The target is a DUF4280 domain-containing protein.

Target sequence: MSGFLLNTGSTLLCPHAGQVSIITTNVRVKVDGQPAVTFSDTYLVSGCPFTIPPSKPQPCVKVQWLVPATRVRVGGQPVLLQSSSGLCQSAEQIPQGPPNVVMTQVRVKGT

Starting nanobody, numbered sequentially along the chain: QVQLQESGGGLVQPGGSLRLSCAASGTDFEYYGQGWYRQAPGKERELVASIYSHGTARYAESVEGRFTISRDNVKNTLYLQMNSLKPEDTAMYYCRDFYTQSWGQGTQVTVSS

The predicted pose of the binder on its target:
């Protein structure tokens, strides 16, 4: 499906409202003034406070993407779209739910 | 099935206050994060307040100090207390649960003299 591309300026949250940091090596291909981000980039979650009741910590620490763009690529890697699907995971790789794209650029759509 | 129902919107004068509610069924807010969003005509939805699964809140700069997000886990209800309202706060307000990614139908807030 089509959707707005993610870039390094996009705001993403885990299901517990922890923040996602995007680490990419792409400095060349920009979308709305910031580098586009891809399926192979690193997506880390910080500040997730989730505990299994009553007090066992199990915060989200990373995003594993599942379905990136099907046509648009950067450096041979599919880009991520607002419509892309993935899973936030704990350090034990336990799924915690999907990432939420709170904000991204609104100039460029892809598939 | 997850359902979110916003209420509490209305017409208010600048400097006034409103309290929005979002009642949820089919999900437990307690374990996840939620947010209030708003959408003015011709603009994209924007997050104005979010609450962590443990109750700590974050706010957009444009509303910080004026809005307070809170949650009643027994009633499974999210709230937004909006004080010192300004005309630029006029928008349709939506709640969202970050686990299910569900939206409500929204409640209109209009701030005008």
């Amino acid at each position: 499906m089509s959707g707005f591309l993610l870039n390094t300026g996009s705001t993403l949250l885990c299901p517990h409202a922890g923040q996602v940091s995007i680490i990419t090596t792409n400095v060349r291909v920009k979308v709305d003034g910031q580098p586009a981000v891809t399926f192979s980039d690193t997506y880390l979650v910080s500040g997730c406070p989730f505990t299994i009741p009553p007090s066992k910590p199990q915060p989200c620490v990373k995003v594993q993407w599942l379905v990136p763009a099907t046509r648009v690529r950067v450096g041979g890697q599919p880009v991520l779209l607002q419509s892309s699907s993935g899973l936030c995971q704990s350090a034990e790789q336990i799924p915690q739910g999907p990432p939420n794209v709170v904000m991204t650029q609104v100039r460029v759509k892809g598939t | 099935q997850v359902q979110l129902q916003e209420s509490g919107g209305g017409l208010v004068q600048p400097g006034g206050s409103l309290r929005l509610s979002c009642a949820a069924s089919g999900t437990d807010f307690e374990y996840y994060g939620q947010g209030w969003y708003r959408q003015a005509p011709g603009k994209e939805r924007e997050l104005v307040a979010s609450i962590y699964s443990h109750g700590t809140a974050r706010y957009a700069e444009s509303v910080e100090g004026r809005f307070t997000i809170s949650r009643d886990n027994v009633k499974n209800t999210l709230y937004l207390q909006m004080n010192s309202l300004k005309p630029e706060d006029t928008a349709m307000y939506y709640c969202r649960d970050f686990y299910t990614q569900s939206w409500g139908q929204g409640t209109q807030v209009t701030v005008s003299s």

All structures and binding effects here are computed predictions, not laboratory measurements.

## Candidate 1: I51V

What does I51V do to the starting nanobody, our template? Predicted affinity decreases sharply. Ile51, in CDR2, only grazes the target's Ala17, yet removing a methyl group leaves no reliable binding pose. So faint a contact cannot explain the loss; isoleucine may instead support the loop's shape.

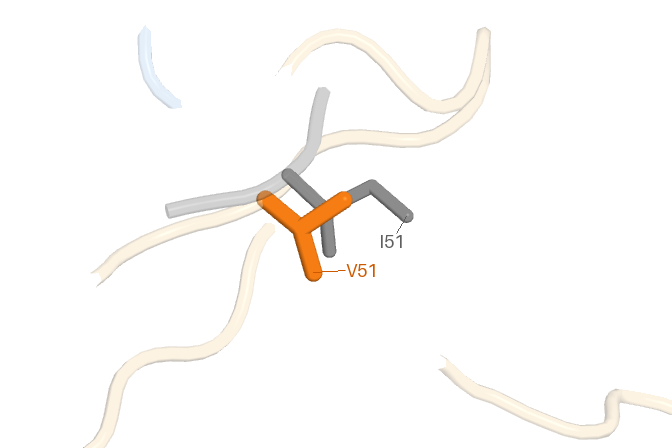
I51V, with no target residue near enough to draw; close-ups show old side chains in gray, new ones in orange and target residues in blue. In every panel, a dashed line is a polar contact in that particular model; some don't hold up in repeat predictions, and the text doesn't count them.

## Candidate 2: S53A

How does S53A fare in the same loop? It is predicted to be very damaging. Ser53 rests against the target's His16, while the alanine version cannot be placed with confidence. The missing hydroxyl may help organize this part of CDR2.

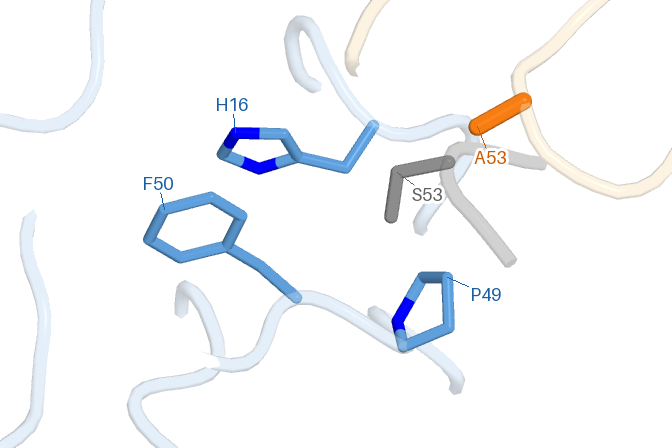
S53A beside target His16, Pro49 and Phe50.

## Candidate 3: Y32F and G33N

What follows from pairing Y32F with G33N in CDR1? The candidate comes out far behind in the prediction. In the template, Tyr32 packs against the target's His16, and Gly33 forms a backbone-to-backbone hydrogen bond with its Pro15. No convincing pose survives. Asparagine could crowd this close approach, but the lost tyrosine hydroxyl could also matter.

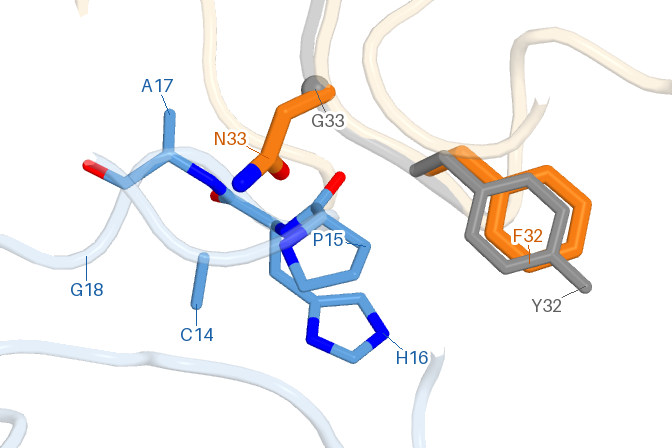
Y32F and G33N overlaid on the template's pose, near target Pro15, His16 and Ala17.

## Candidate 4: Y52N

What happens when Y52N replaces a CDR2 ring with a small amide? Predicted binding is improved, and this becomes the template. Asn52 lies against the target's Ala17 and Pro49, just as tyrosine does. These contacts alone do not explain the gain, though a smaller residue may fit more comfortably here.

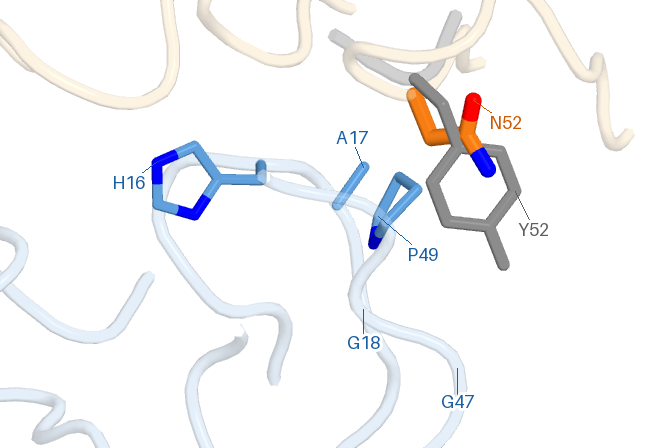
Y52N with target His16, Ala17 and Pro49.

## Candidate 5: Y31S

How does the new template respond to Y31S in CDR1? The predicted effect is negative, so Tyr31 stays. Its ring packs against the target's Pro53, whereas serine merely brushes target His16 and Phe50. The binder's Tyr32 gains contact with Pro15, apparently too little to replace a favorable pairing of aromatic and proline rings.

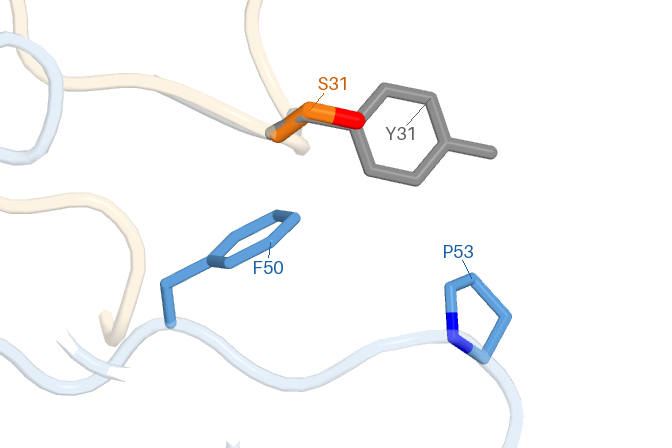
Y31S near target Phe50 and Pro53.

## Candidate 6: Y31H and F98L

Where do Y31H and the CDR3 change F98L lead? Together they greatly reduce predicted binding. His31 meets the target's Phe50 instead of Pro53. Leu98 retains phenylalanine's contacts with target Pro15, Ala17 and Asn100, including the backbone hydrogen bond to Asn100, but loses Leu13.

The binder's Tyr32 gains target Pro15, while Asn52 loses Ala17 and Ser53 loses the backbone hydrogen bond it has with His16 in this template. Smaller side chains may cover the nonpolar surface less well, though neither change can be singled out.

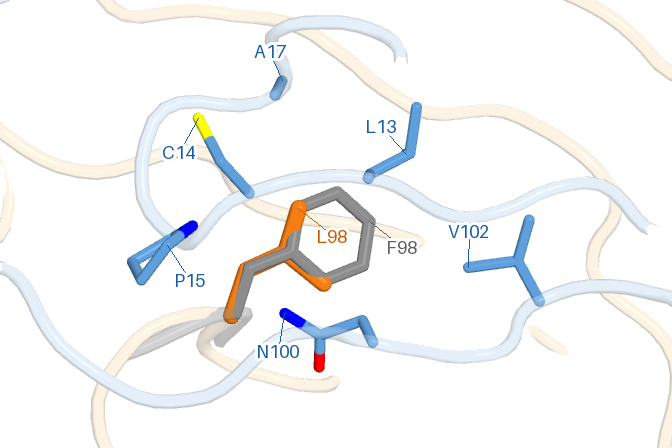
F98L among target Leu13, Pro15, Ala17, Asn100 and Val102.

## Candidate 7: S53R

What about the long, charged side chain of S53R? Predicted affinity decreases. Arg53 lies against the target's Pro49 and hydrogen-bonds to its Thr51, but serine's backbone bond to His16 disappears, as does the contact between binder Asn52 and target Ala17. Reaching new partners seems to cost CDR2 its close fit.

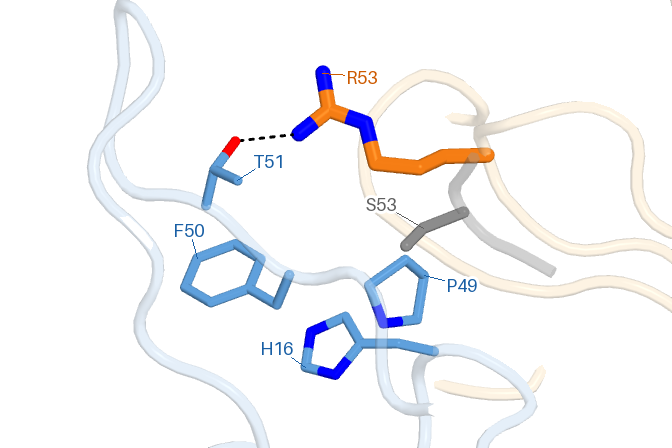
S53R with target His16, Pro49, Phe50 and Thr51.

## Candidate 8: F98W and Q101H

How do F98W and Q101H affect CDR3? The predicted effect is strongly negative, with no dependable pose. The template's Phe98 covers target Leu13, Pro15, Ala17 and Asn100. Its Gln101 rests on target Pro98 and hydrogen-bonds to Asn100 and the Pro99 backbone. Tryptophan might be too bulky, or histidine unable to reproduce glutamine's bonding geometry.

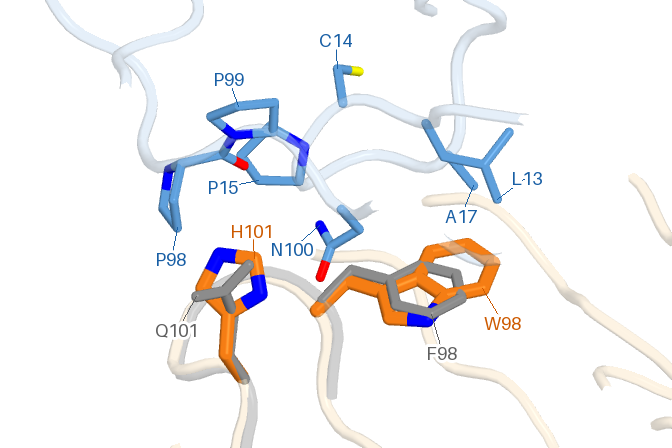
F98W and Q101H overlaid on the template's pose, near target Leu13, Pro15, Pro98, Pro99 and Asn100.

## Candidate 9: S50F and N52S

What comes of combining S50F and N52S in CDR2? The pair comes out ahead in the prediction and is carried forward. Where Ser50 hardly reaches the target's Leu13, phenylalanine packs against both Leu13 and Ala17. Ser52 gives up asparagine's packing on Ala17 and Pro49, only skimming His16 and Ala17.

Elsewhere, binder Tyr31 gains target Phe50, Tyr32 gains Pro15, and Phe98 gains Val102. Binder Ser53 loses its backbone bond to His16, and Arg58 stops packing on Gln19. Better burial of nonpolar surface plausibly outweighs these losses, although the changes are not tested separately.

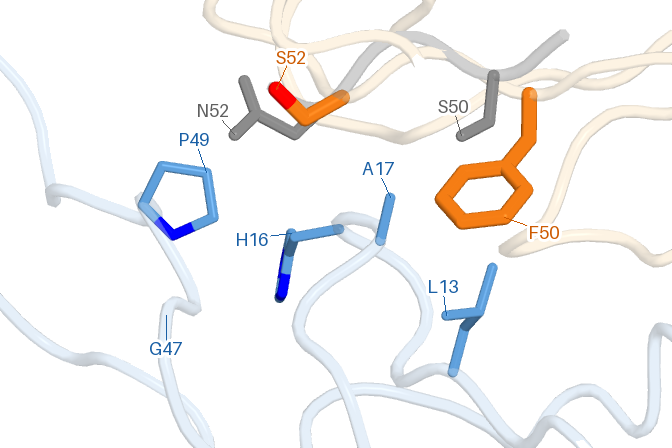
S50F and N52S near target Leu13, His16, Ala17 and Pro49.

## Candidate 10: Y31S and Q101N

What if Y31S accompanies Q101N? Predicted binding falls steeply, and no trustworthy pose emerges. Serine removes the ring that now contacts target Phe50 and Pro53. Asparagine keeps glutamine's amide but may be too short to bond with target Pro99 and Asn100. Since Y31S alone is unfavorable on the previous template, Q101N's share is uncertain.

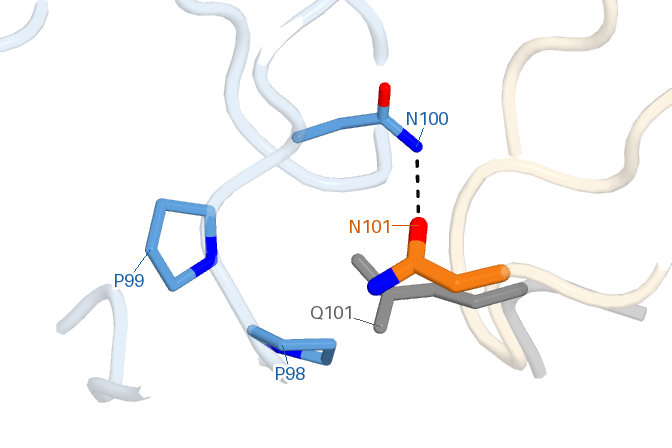
Q101N beside target Pro98, Pro99 and Asn100.

## Candidate 11: R58G and R96F

What is the effect of replacing arginines through R58G and R96F? It is predicted to be severely damaging. Arg58, in CDR2, hydrogen-bonds to the target's Gln19, while glycine makes no lasting contact. In CDR3, residue 96 only grazes target Asn100 as either arginine or phenylalanine. The binder's Phe50 also loses target Ala17. The missing hydrogen bond may contribute, but so may altered loop structure from either change.

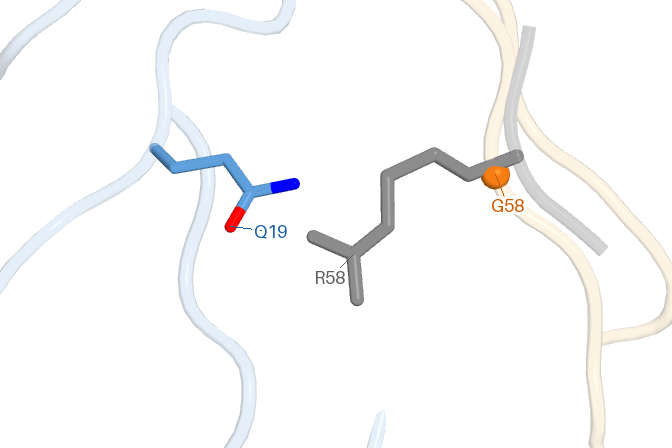
R58G next to target Gln19.

## Candidate 12: Y31I and S53N

How do Y31I and S53N compare with the template? They come out behind in the prediction. Ile31 keeps tyrosine's contact with target Phe50 but loses Pro53. Asn53, like serine in this template, only lightly touches target His16 and Pro49. Nonpolar character alone may not replace tyrosine's reach, though asparagine could carry its own cost.

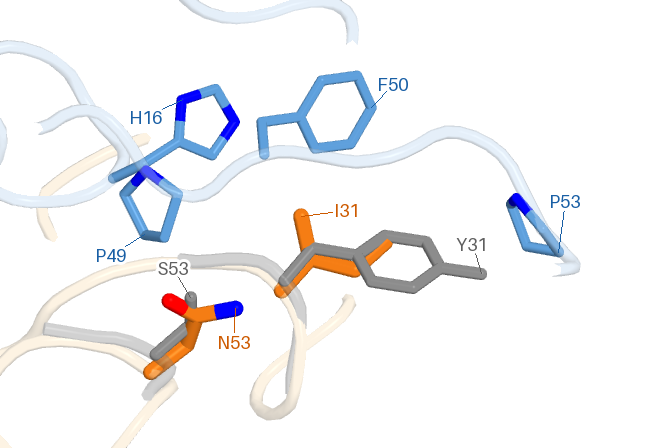
Y31I and S53N with target His16, Pro49, Phe50 and Pro53.

## Candidate 13: Y32H

What does a different ring, through Y32H, do in CDR1? Predicted binding is reduced. Tyr32 packs against the target's Pro15 and His16, whereas histidine makes only glancing contact with them. The smaller, more polar ring probably covers this surface less well.

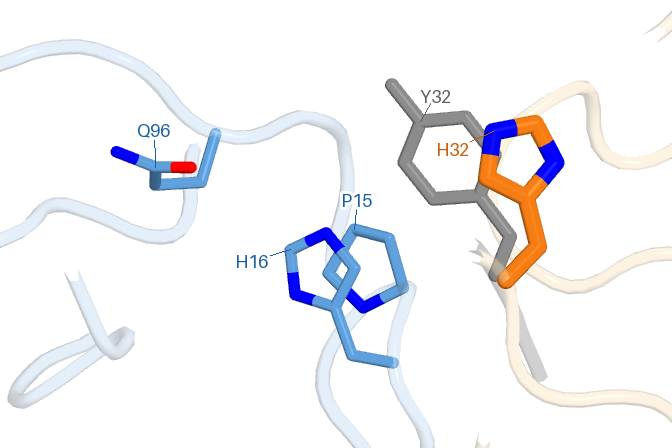
Y32H near target Pro15, His16 and Gln96.

## Candidate 14: G33A and F50L

What results from G33A together with F50L? Predicted affinity increases, making this the template. Ala33 preserves glycine's backbone hydrogen bond to the target's Pro15 and adds packing against His16 and Ala17. Leu50 keeps phenylalanine's contact with target Leu13 but releases Ala17. The binder's Phe98 also loses Ala17, and its Tyr99 loses Pro15. The new methyl may fill space that the slimmer leucine leaves available, but the gain belongs to the pair.

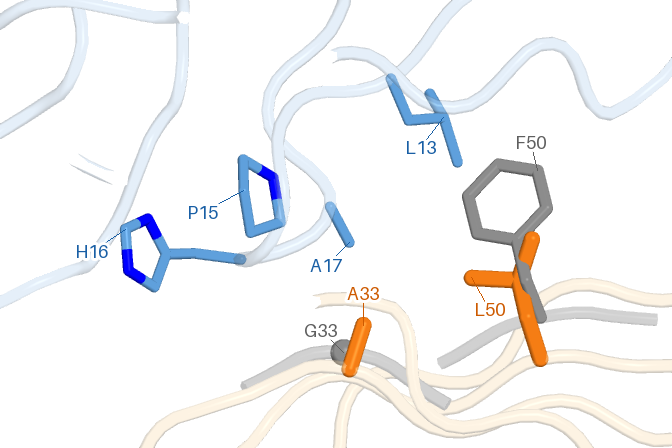
G33A and F50L with target Leu13, Pro15, His16 and Ala17.

## Candidate 15: A33W

How does a much larger residue fare there, with A33W? The candidate falls far behind in the prediction and has no credible pose. Alanine sits against target His16 and Ala17 while its backbone bonds to Pro15. Such a close approach probably has room for a methyl group but not an indole.

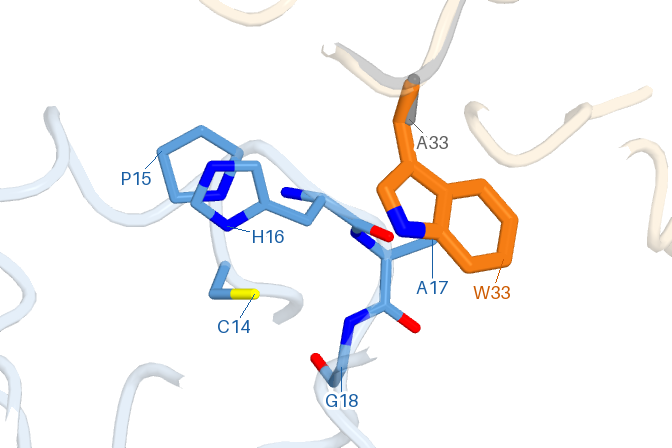
A33W overlaid on the template's pose, near target Pro15, His16 and Ala17.

## Candidate 16: Y31S and L50N

What do the small polar side chains of Y31S and L50N bring? Their predicted effect is negative. Ser31 trades tyrosine's packing on target Phe50 and Pro53 for faint contact with His16 and Phe50. Asn50 only skims target Leu13 and Ala17, where leucine sits firmly against Leu13. The binder's Arg58 also loses its hydrogen bond to Gln19. Both changes give up nonpolar contact, which likely contributes to the decline.

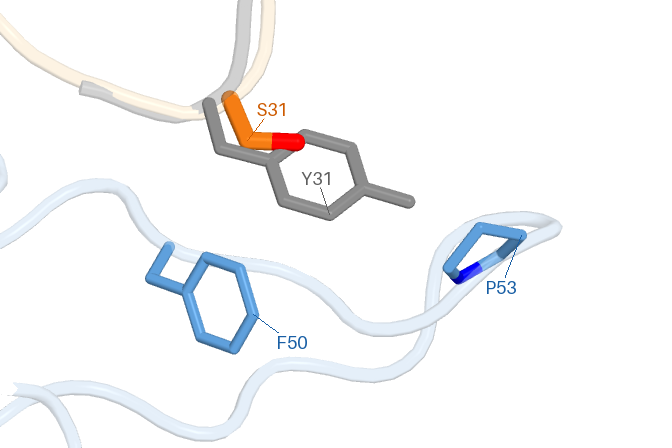
Y31S beside target Phe50 and Pro53.

## The resulting design

Which design leads overall? Candidate 14 does, with much better predicted binding than the starting nanobody and a confidently modelled interface. Its net changes are G33A, S50L and Y52S.

Final sequence: QVQLQESGGGLVQPGGSLRLSCAASGTDFEYYAQGWYRQAPGKERELVALISSHGTARYAESVEGRFTISRDNVKNTLYLQMNSLKPEDTAMYYCRDFYTQSWGQGTQVTVSS

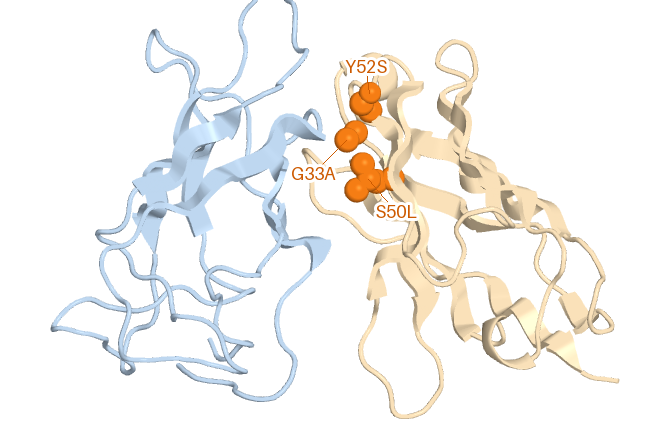
The final complex, with the target in pale blue, the binder in pale orange and side chains that differ from the start as orange spheres.

## What the target wants

What do the predictions favor? They favor close, largely nonpolar coverage of the target's Leu13 to Ala17 stretch. On the binder, that means Tyr32 against Pro15 and His16, a tiny residue such as Ala33 bonding through its backbone to Pro15, and a hydrophobic residue such as Leu50 on Leu13. Binder Phe98 spans Leu13, Pro15, Asn100 and Val102, while Tyr31 reaches target Phe50 and Pro53. A small residue suits binder position 52, and Ile51 and Ser53 are best retained despite their light contacts.

The preferred designs also keep hydrogen bonds from binder Arg58 to target Gln19 and from Gln101 to target Pro99 and Asn100, although neither binder residue is changed alone. Framework Glu44 and Leu47, along with His54 and Tyr99, add packing but remain untested.

The predictions argue against bulk at binder position 33, smaller replacements for Tyr31 or Tyr32, and a small polar residue at position 50. They also discourage reaching for new contacts, as Arg53 does, at the expense of the close fit around the target's His16 and Ala17.